# Nanobody designs against a Cupriavidus immunity protein

The binder covered a patch of strands, loops and a helical segment on immunity protein 45 of a Cupriavidus polymorphic toxin system, a surface that mixed hydrophobic and charged side chains. All structures and binding effects were predicted by computer, not measured.

Target sequence, possibly a single domain: MMKIRKLLDIRERSIRYGSVFRVLGKWPYEPLVDFLLVYSPGCDRKSNLVVSTGHKAGLIMERLPLESSLEHGANGISTKWAISNWDEWIYPDCPIEDVFVID

Starting nanobody: EVQLVESGGGVVQPGGSLRLSCVASRITSSINAMAWYRQTPGNQRDWLATISSRGSTYYADSVKGRFTVSRDNAKNTVYLQMNSLRPEDTALYYCRDFYYNYWGQGTLVTVSS

A model of the two together, with the target as the first chain:
């Protein structure tokens, strides 16, 4: 069963691949847009965010740095990293308090 | 469970104004980002406006400059001020918790001479 929670309320150490960041979008995205967290083997930045809703679906919106990954948890990205780096690396147009995660 | 109740709909002449309210109840915390939609018979609900938790506002092109969304967090209420109303604004208006897919029952706005 999928859960929807504020990013800031997540207590787990990691956000797993296959999770969705649901955010308030600005043009060219729809007013509500989803970014799917995916694993991309074979490159330095293995954790990527892909637009999964709307007219931009399929676009790689960001390739996350190696620091986003937990050392032994290859199943996703660090929750602490995602919160601390939302504005620099992910999507500053949506304030972090308006970011939700579906997993 | 959160309940959303819209009010303020009615009959108004073209060029007129109405203010819609959406009251959220059974909330354990403050309301999240909220959105207004409208629906005409036989059509999907159309997004009109969003207000973020911090009060930032976003509008569909069809209503930009005529409609204003606002919030009063102390009352858990979101408003839609509708000015310069046109016959094509006739619709059932809904508010929505934008993330959890909670909808109100709708309030009817009729713009007719």
């Amino acid at each position: 069963m999928m859960k929807i929670r504020k990013l800031l309320d997540i207590r787990e150490r990691s956000i797993r691949y296959g999770s969705v960041f649901r955010v308030l979008g600005k043009w060219p995205y729809e007013p509500l847009v989803d970014f799917l967290l995916v694993y991309s083997p074979g490159c330095d930045r293995k954790s990527n965010l892909v637009v999964s809703t709307g007219h931009k679906a399929g676009l790689i919106m960001e390739r996350l740095p190696l620091e986003s990954s937990l050392e032994h948890g290859a199943n996703g990205i660090s929750t602490k990293w995602a919160i601390s780096n939302w504005d620099e690396w992910i999507y500053p147009d949506c304030p972090i308090e308006d970011v939700f995660v579906i997993d | 469970e959160v309940q959303l109740v819209e009010s303020g709909g009615g009959v108004v002449q073209p060029g007129g104004s109405l203010r819609l309210s959406c009251v959220a109840s059974r909330i354990t915390s403050s309301i999240n980002a909220m959105a207004w939609y409208r629906q005409t018979p036989g059509n999907q609900r159309d997004w009109l406006a969003t207000i973020s938790s911090r009060g930032s506002t976003y509008y569909a092109d069809s209503v930009k400059g005529r409609f204003t969304v606002s919030r009063d967090n102390a009352k858990n209420t979101v408003y839609l001020q509708m000015n310069s109303l046109r016959p094509e604004d006739t619709a059932l208006y809904y508010c929505r918790d934008f993330y959890y897919n909670y909808w109100g029952q709708g309030t009817l706005v009729t713009v007719s001479s």

Numbering is sequential along each chain, and residues are the binder's unless marked as the target's. In the starting model, CDR1 and CDR3 lay against target Leu24, Leu32 and Phe100, CDR2 met the acidic target pair Glu97 and Asp98, and framework Trp47 rested on target Pro31. Each design was made from the best so far, called the baseline.

## Design 1: S52V + R54L + Y99L

The binder with S52V + R54L + Y99L was predicted to fall far short of the baseline. No reliable complex emerged. In CDR2, Ser52 had only grazed the target, but Arg54 had formed a salt bridge with target Glu97. Tyr99 in CDR3 had lain against target Arg22, Leu24, Leu32 and Phe100 and hydrogen-bonded to the backbone of target Asp98. Leucine could supply neither polar interaction.

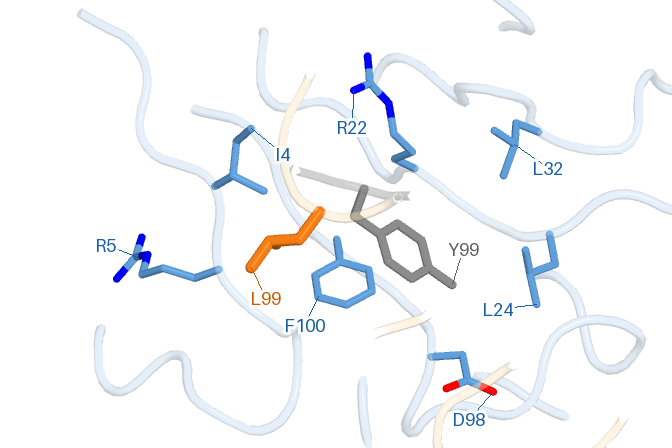
Y99L among target Arg22, Leu24, Leu32 and Phe100, with the old side chain gray, the new one orange and target residues blue. Dashes in these pictures mark polar contacts in a single prediction; some don't hold up in repeat predictions, and the text doesn't count them.

## Design 2: A33R + F98V

With A33R + F98V, affinity was expected to drop sharply. Ala33 in CDR1 had touched target Leu24, and Phe98 in CDR3 had covered target Leu24, Pro31 and Leu32. A long, charged arginine and a short valine may both have suited this hydrophobic patch poorly, though the model gave no dependable pose.

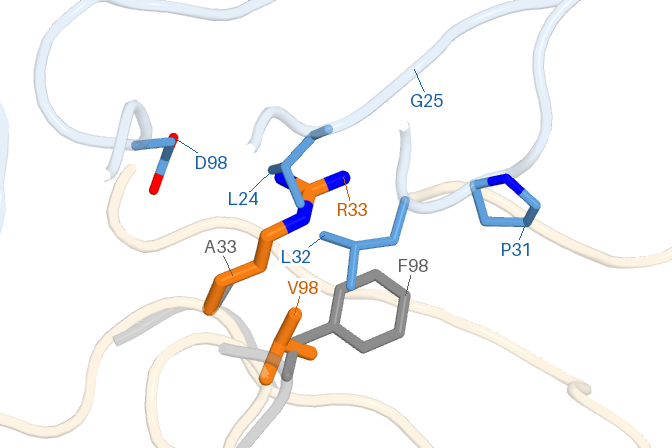
A33R + F98V laid onto the earlier pose, near target Leu24, Pro31 and Leu32.

## Design 3: A33G

Compared with the baseline, A33G was predicted to reduce affinity greatly. The binder could not be placed with confidence. Glycine removed the methyl group that had met target Leu24 and may also have loosened CDR1.

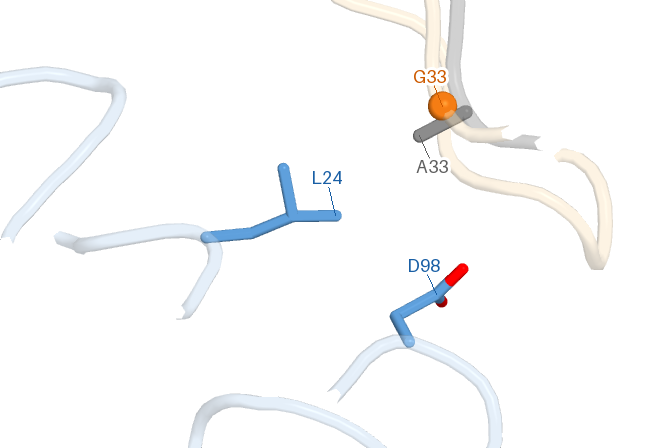
A33G beside target Leu24 and Asp98.

## Design 4: S53Y + R54Y + Y99N

The S53Y + R54Y + Y99N variant's computed affinity fell steeply, and its pose was uncertain. Ser53 in CDR2 had hydrogen-bonded to target Asp98 through both backbone and side chain. Tyrosines may have crowded this acidic edge, while asparagine offered little of Tyr99's packing surface.

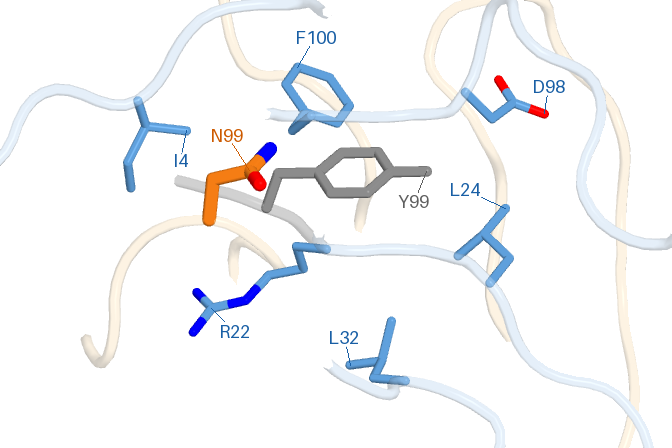
Y99N among target Arg22, Leu24, Asp98 and Phe100.

## Design 5: S53Q + Y58L + Y99D

S53Q + Y58L + Y99D was modelled as highly unfavorable for binding, with no convincing pose. Tyr58 in CDR2 had only brushed target Lys26. Likelier costs were a longer side chain at Ser53's hydrogen-bonding site and a negative charge at position 99, near target Asp98.

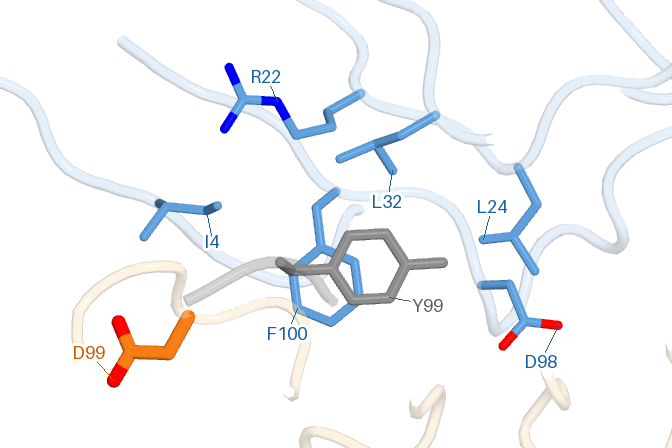
Y99D laid onto the earlier pose, near target Leu24, Asp98 and Phe100.

## Design 6: F98R + Y100F

The binder with F98R + Y100F was predicted to underperform the baseline badly. Its placement was unresolved. Tyr100 in CDR3 had rested on target Ile4 and Phe100, and its replacement kept the ring. Arginine on the hydrophobic patch beneath Phe98 seemed the more disruptive change.

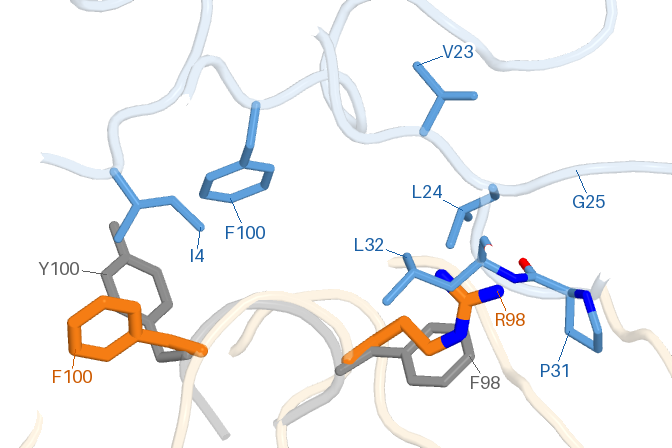
F98R + Y100F laid onto the earlier pose, near target Ile4, Leu24, Leu32 and Phe100.

## Design 7: S53G + Y99D

With S53G + Y99D, a large loss of affinity was expected. Glycine lacked the hydroxyl that had bonded to target Asp98, and aspartate traded Tyr99's broad ring for a small charged group. No trustworthy complex was available to separate the effects.

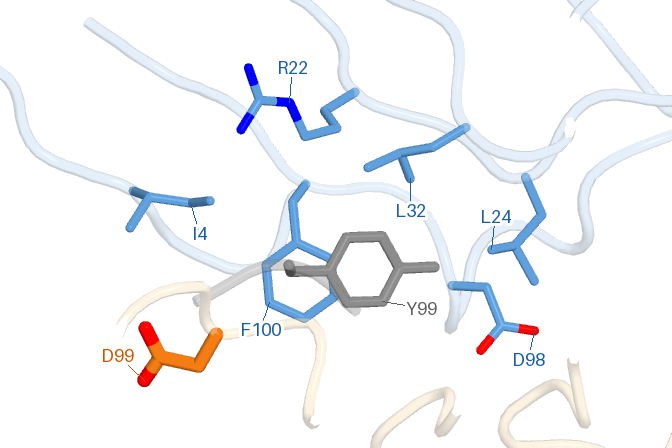
Y99D laid onto the earlier pose, near target Arg22, Leu32 and Asp98.

## Design 8: A33Y + Y99W

Relative to the baseline, A33Y + Y99W was predicted to weaken binding severely. Both original residues had touched target Leu24, so enlarging them together may have overfilled that space. The pose was too uncertain to confirm this.

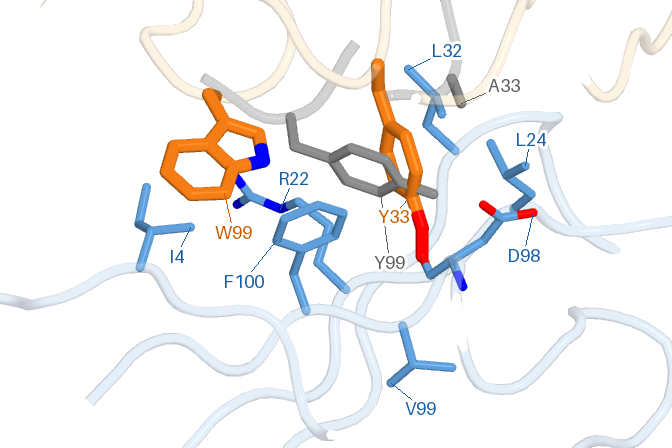
A33Y + Y99W around target Leu24, Asp98 and Phe100.

## Design 9: R54G + S56R

The R54G + S56R variant's predicted affinity increased, and it became the baseline. Gly54 gave up the salt bridge to target Glu97, while Arg56 in CDR2 came lightly against target Asp93, where serine had made no lasting contact. New hydrogen bonds joined Tyr58 to the backbone of target Asp93, and Asn32 in CDR1 to target Lys6. The gain may have come from the loops settling differently.

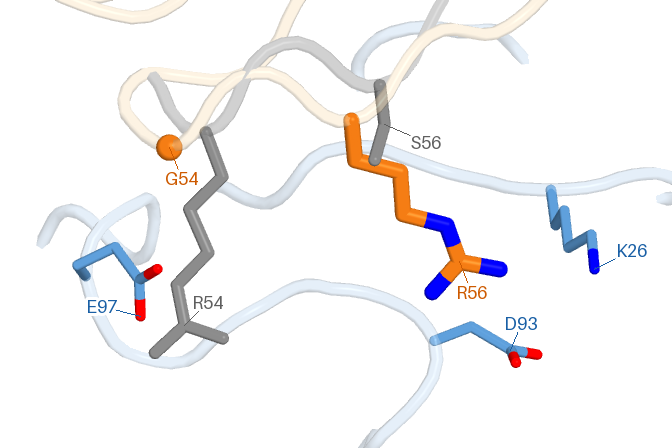
R54G + S56R near target Lys26, Asp93 and Glu97.

## Design 10: A33R + Y58E

A33R + Y58E was computed to be very unfavorable for binding, and the pose became unreliable. Glutamate replaced the tyrosine that had bonded to the backbone of target Asp93, probably bringing like charges together. Arginine again stood in for the small residue facing target Leu24.

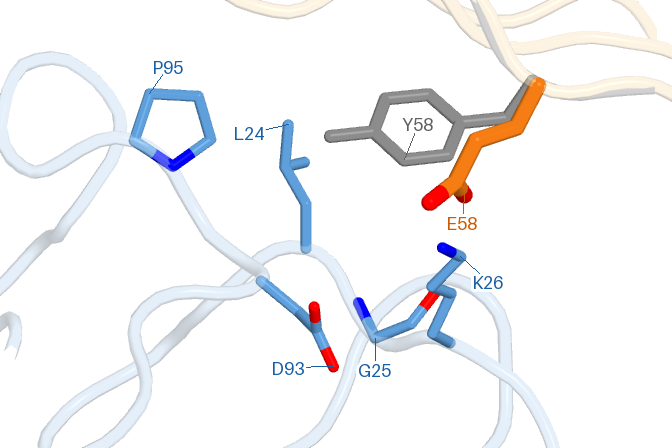
Y58E laid onto the earlier pose, near target Leu24, Lys26 and Asp93.

## Design 11: F98L

The binder with F98L was predicted to outbind the baseline by a wide margin and was carried forward. Leucine touched target Leu24, Pro31 and Leu32 more lightly than phenylalanine had. Meanwhile, Arg56 gained a hydrogen bond to the backbone of target Pro92 and Tyr58 settled on target Leu24, although Asn32 lost its hold on target Lys6 and Phe100. The smaller hydrophobic residue may have let CDR2 seat more closely.

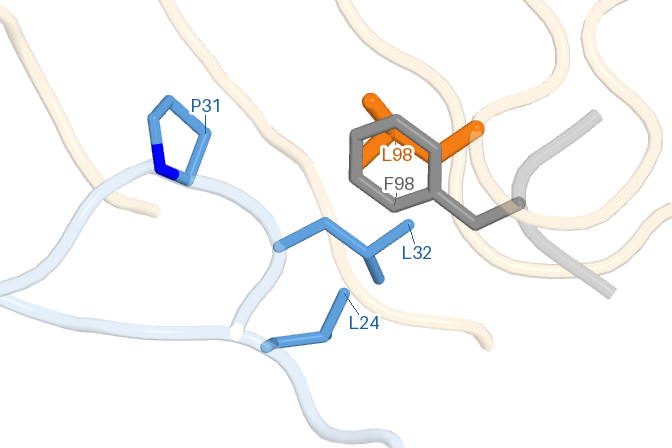
F98L against target Leu24, Pro31 and Leu32.

## Design 12: R56L + Y58G + L98V

With R56L + Y58G + L98V, affinity was expected to decrease markedly. Leu56 still lay on target Pro95 but could not make arginine's hydrogen bonds to the backbone of target Pro92 and Asp93. Gly58 lost tyrosine's packing and hydrogen bond. Val98 rested on target Leu32 and Tyr100 gained contact with target Ile4, apparently too little to offset the CDR2 losses.

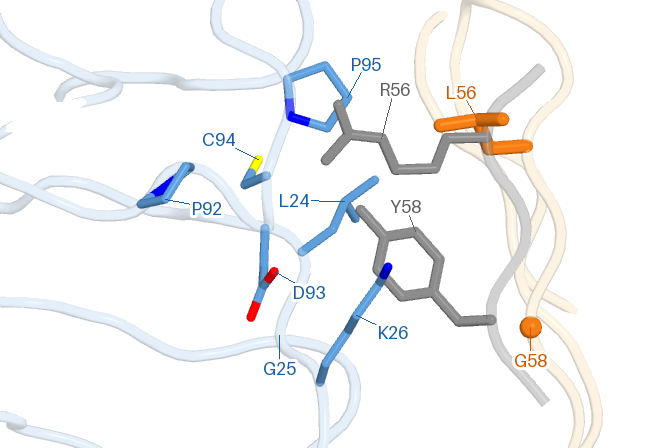
R56L + Y58G near target Leu24, Pro92, Asp93 and Pro95.

## Design 13: G54D + Y100F

Compared with the baseline, G54D + Y100F was predicted to reduce affinity. The new phenylalanine sat more firmly on target Phe100 than tyrosine had, and Asp54 reached target Pro95. However, the aspartate lay close to target Glu97 and Asp98, so repulsion probably outweighed the added packing.

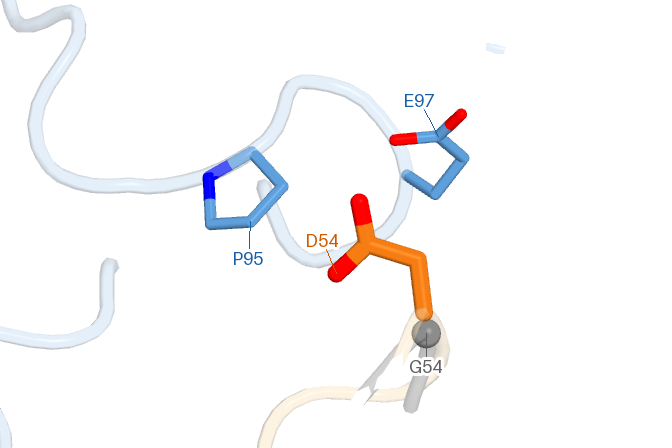
G54D beside target Pro95 and Glu97.

## Design 14: S53F + Y58D

The S53F + Y58D variant's modelled affinity decreased greatly. Phe53 kept the backbone hydrogen bond to target Asp98 but lost the side-chain one. Asp58 only skimmed target Gly25 and Lys26, giving up tyrosine's contacts with target Leu24 and Asp93, and Arg56 lost its bond to target Pro92. Renewed contacts from Asn32 and Tyr100 evidently did not compensate.

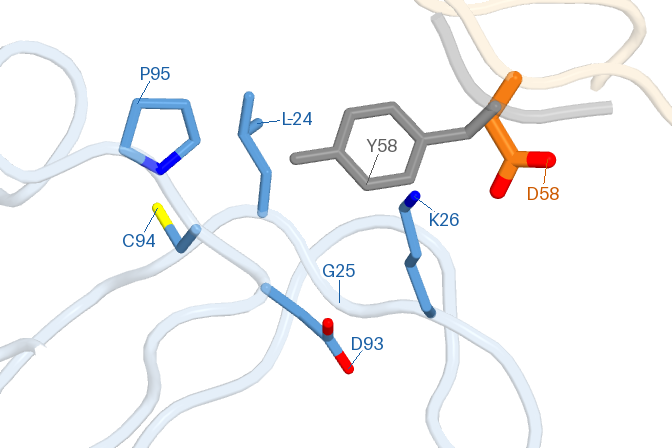
Y58D near target Leu24, Gly25, Lys26 and Asp93.

## Design 15: N32Q + S52Y

N32Q + S52Y was predicted to be strongly unfavorable for binding, leaving no credible pose. Asn32 had lightly touched target Lys6 and Phe100, while Ser52 had by now come to rest on target Pro95. Both replacements added bulk, and tyrosine in particular may have lacked room.

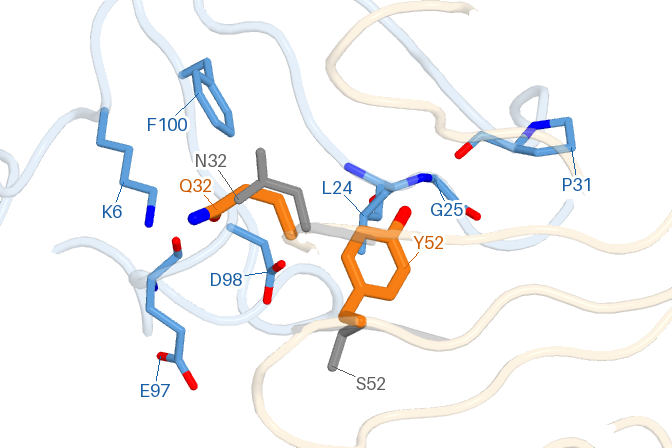
N32Q + S52Y laid onto the earlier pose, near target Lys6, Asp98 and Phe100.

## Design 16: S52Y + S53N + R56I

The binder with S52Y + S53N + R56I was expected to trail the baseline by far, and could not be positioned reliably. Besides possible crowding at position 52, it altered the serine bonded to target Asp98. Isoleucine also lacked Arg56's hydrogen-bond donors for the target backbone.

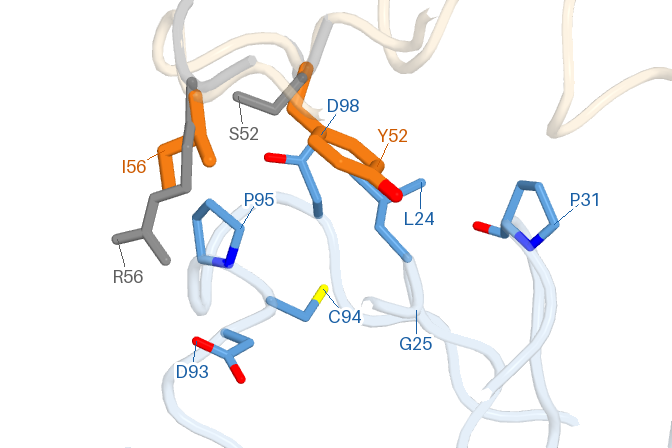
S52Y + R56I laid onto the earlier pose, near target Asp93, Pro95 and Asp98.

## Design 17: S29G + A33G + Y99I

With S29G + A33G + Y99I, affinity was predicted to increase, making this the baseline. Position 29 in CDR1 stayed out of contact, and Gly33 only brushed target Leu24 and Asp98. Ile99 gave up most of tyrosine's contacts but kept target Phe100 and hydrogen-bonded through its own backbone to target Arg22. Tyr58 left target Leu24 as Leu98 closed in on it, Arg96 in CDR3 met target Leu32, and Asn32 returned to target Phe100.

A33G alone had fared very poorly in the starting binder, so its effect apparently depended on the surrounding residues. No single replacement could be credited.

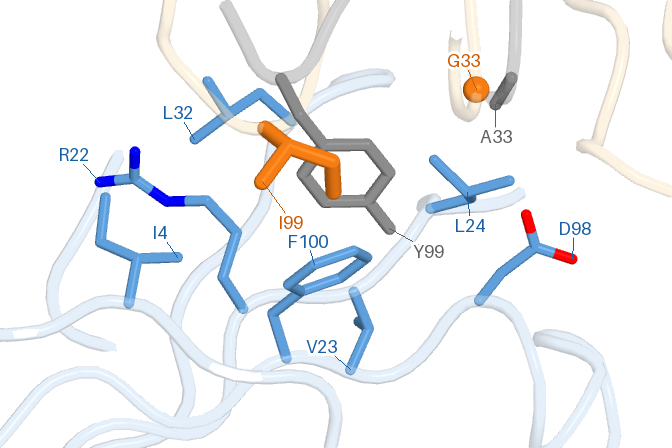
A33G + Y99I near target Arg22, Leu24 and Phe100.

## Design 18: R96F

Against the baseline, R96F was predicted to cut affinity drastically, and no dependable pose remained. Arg96 had lain on target Leu32, seemingly a good partner for phenylalanine, so the contacts did not explain the loss. The flexible arginine may have helped shape the base of CDR3.

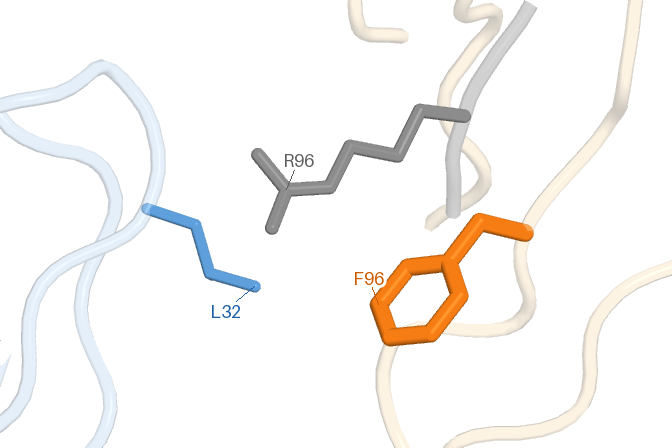
R96F beside target Leu32.

## Design 19: S30G + N101D

The S30G + N101D variant's predicted affinity was roughly maintained, and the baseline stayed unchanged. Position 30 in CDR1 made no lasting contact either way, while the similarly shaped aspartate in CDR3 lay on target Leu32 as Asn101 had.

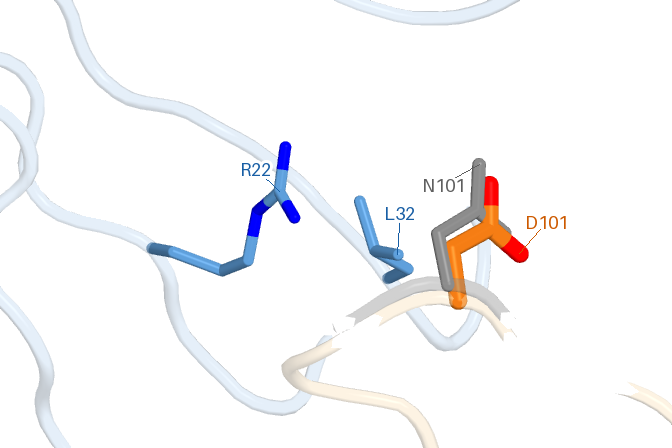
N101D near target Arg22 and Leu32.

## The resulting binder

Design 17 was the best overall, carrying S29G + A33G + R54G + S56R + F98L + Y99I. It had a confidently modelled interface and was predicted to bind far better than the starting nanobody.

Final sequence: EVQLVESGGGVVQPGGSLRLSCVASRITGSINGMAWYRQTPGNQRDWLATISSGGRTYYADSVKGRFTVSRDNAKNTVYLQMNSLRPEDTALYYCRDLIYNYWGQGTLVTVSS

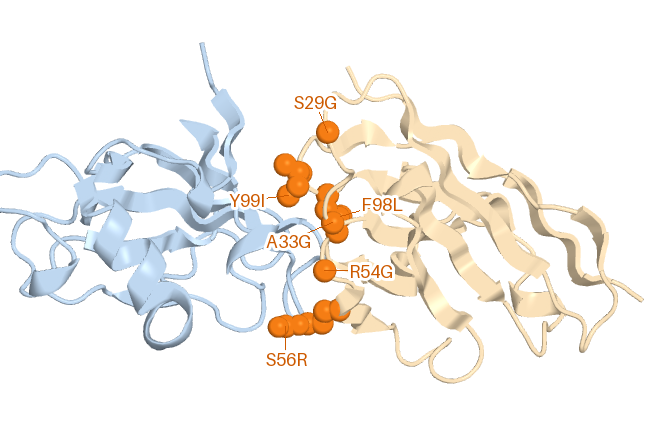
The whole final complex, with the target pale blue, the binder pale orange and side chains that differ from the start as orange spheres.

## What the target wants from a binder

The predictions favored medium-sized hydrophobic side chains in CDR3. Leu98, over target Leu24, Pro31 and Leu32, was the only improvement traced to a single replacement. Ile99 suited target Phe100, at least alongside Gly29 and Gly33. Around them, Arg96 and Asn101 met target Leu32, Tyr100 met target Ile4, Asn32 met target Phe100, and Trp47 met target Pro31.

In CDR2, the models favored hydrogen-bond donors: a small Ser53 for target Asp98, and the longer Arg56 and Tyr58 for the backbone of target Asp93. The salt bridge to target Glu97 was dispensable when Gly54 came with Arg56.

The predictions argued against phenylalanine at 96 and, on evidence from combined replacements only, against bulk at 33, 52 or 53, acidic residues at 54, 58 or 99, and arginine or valine at 98.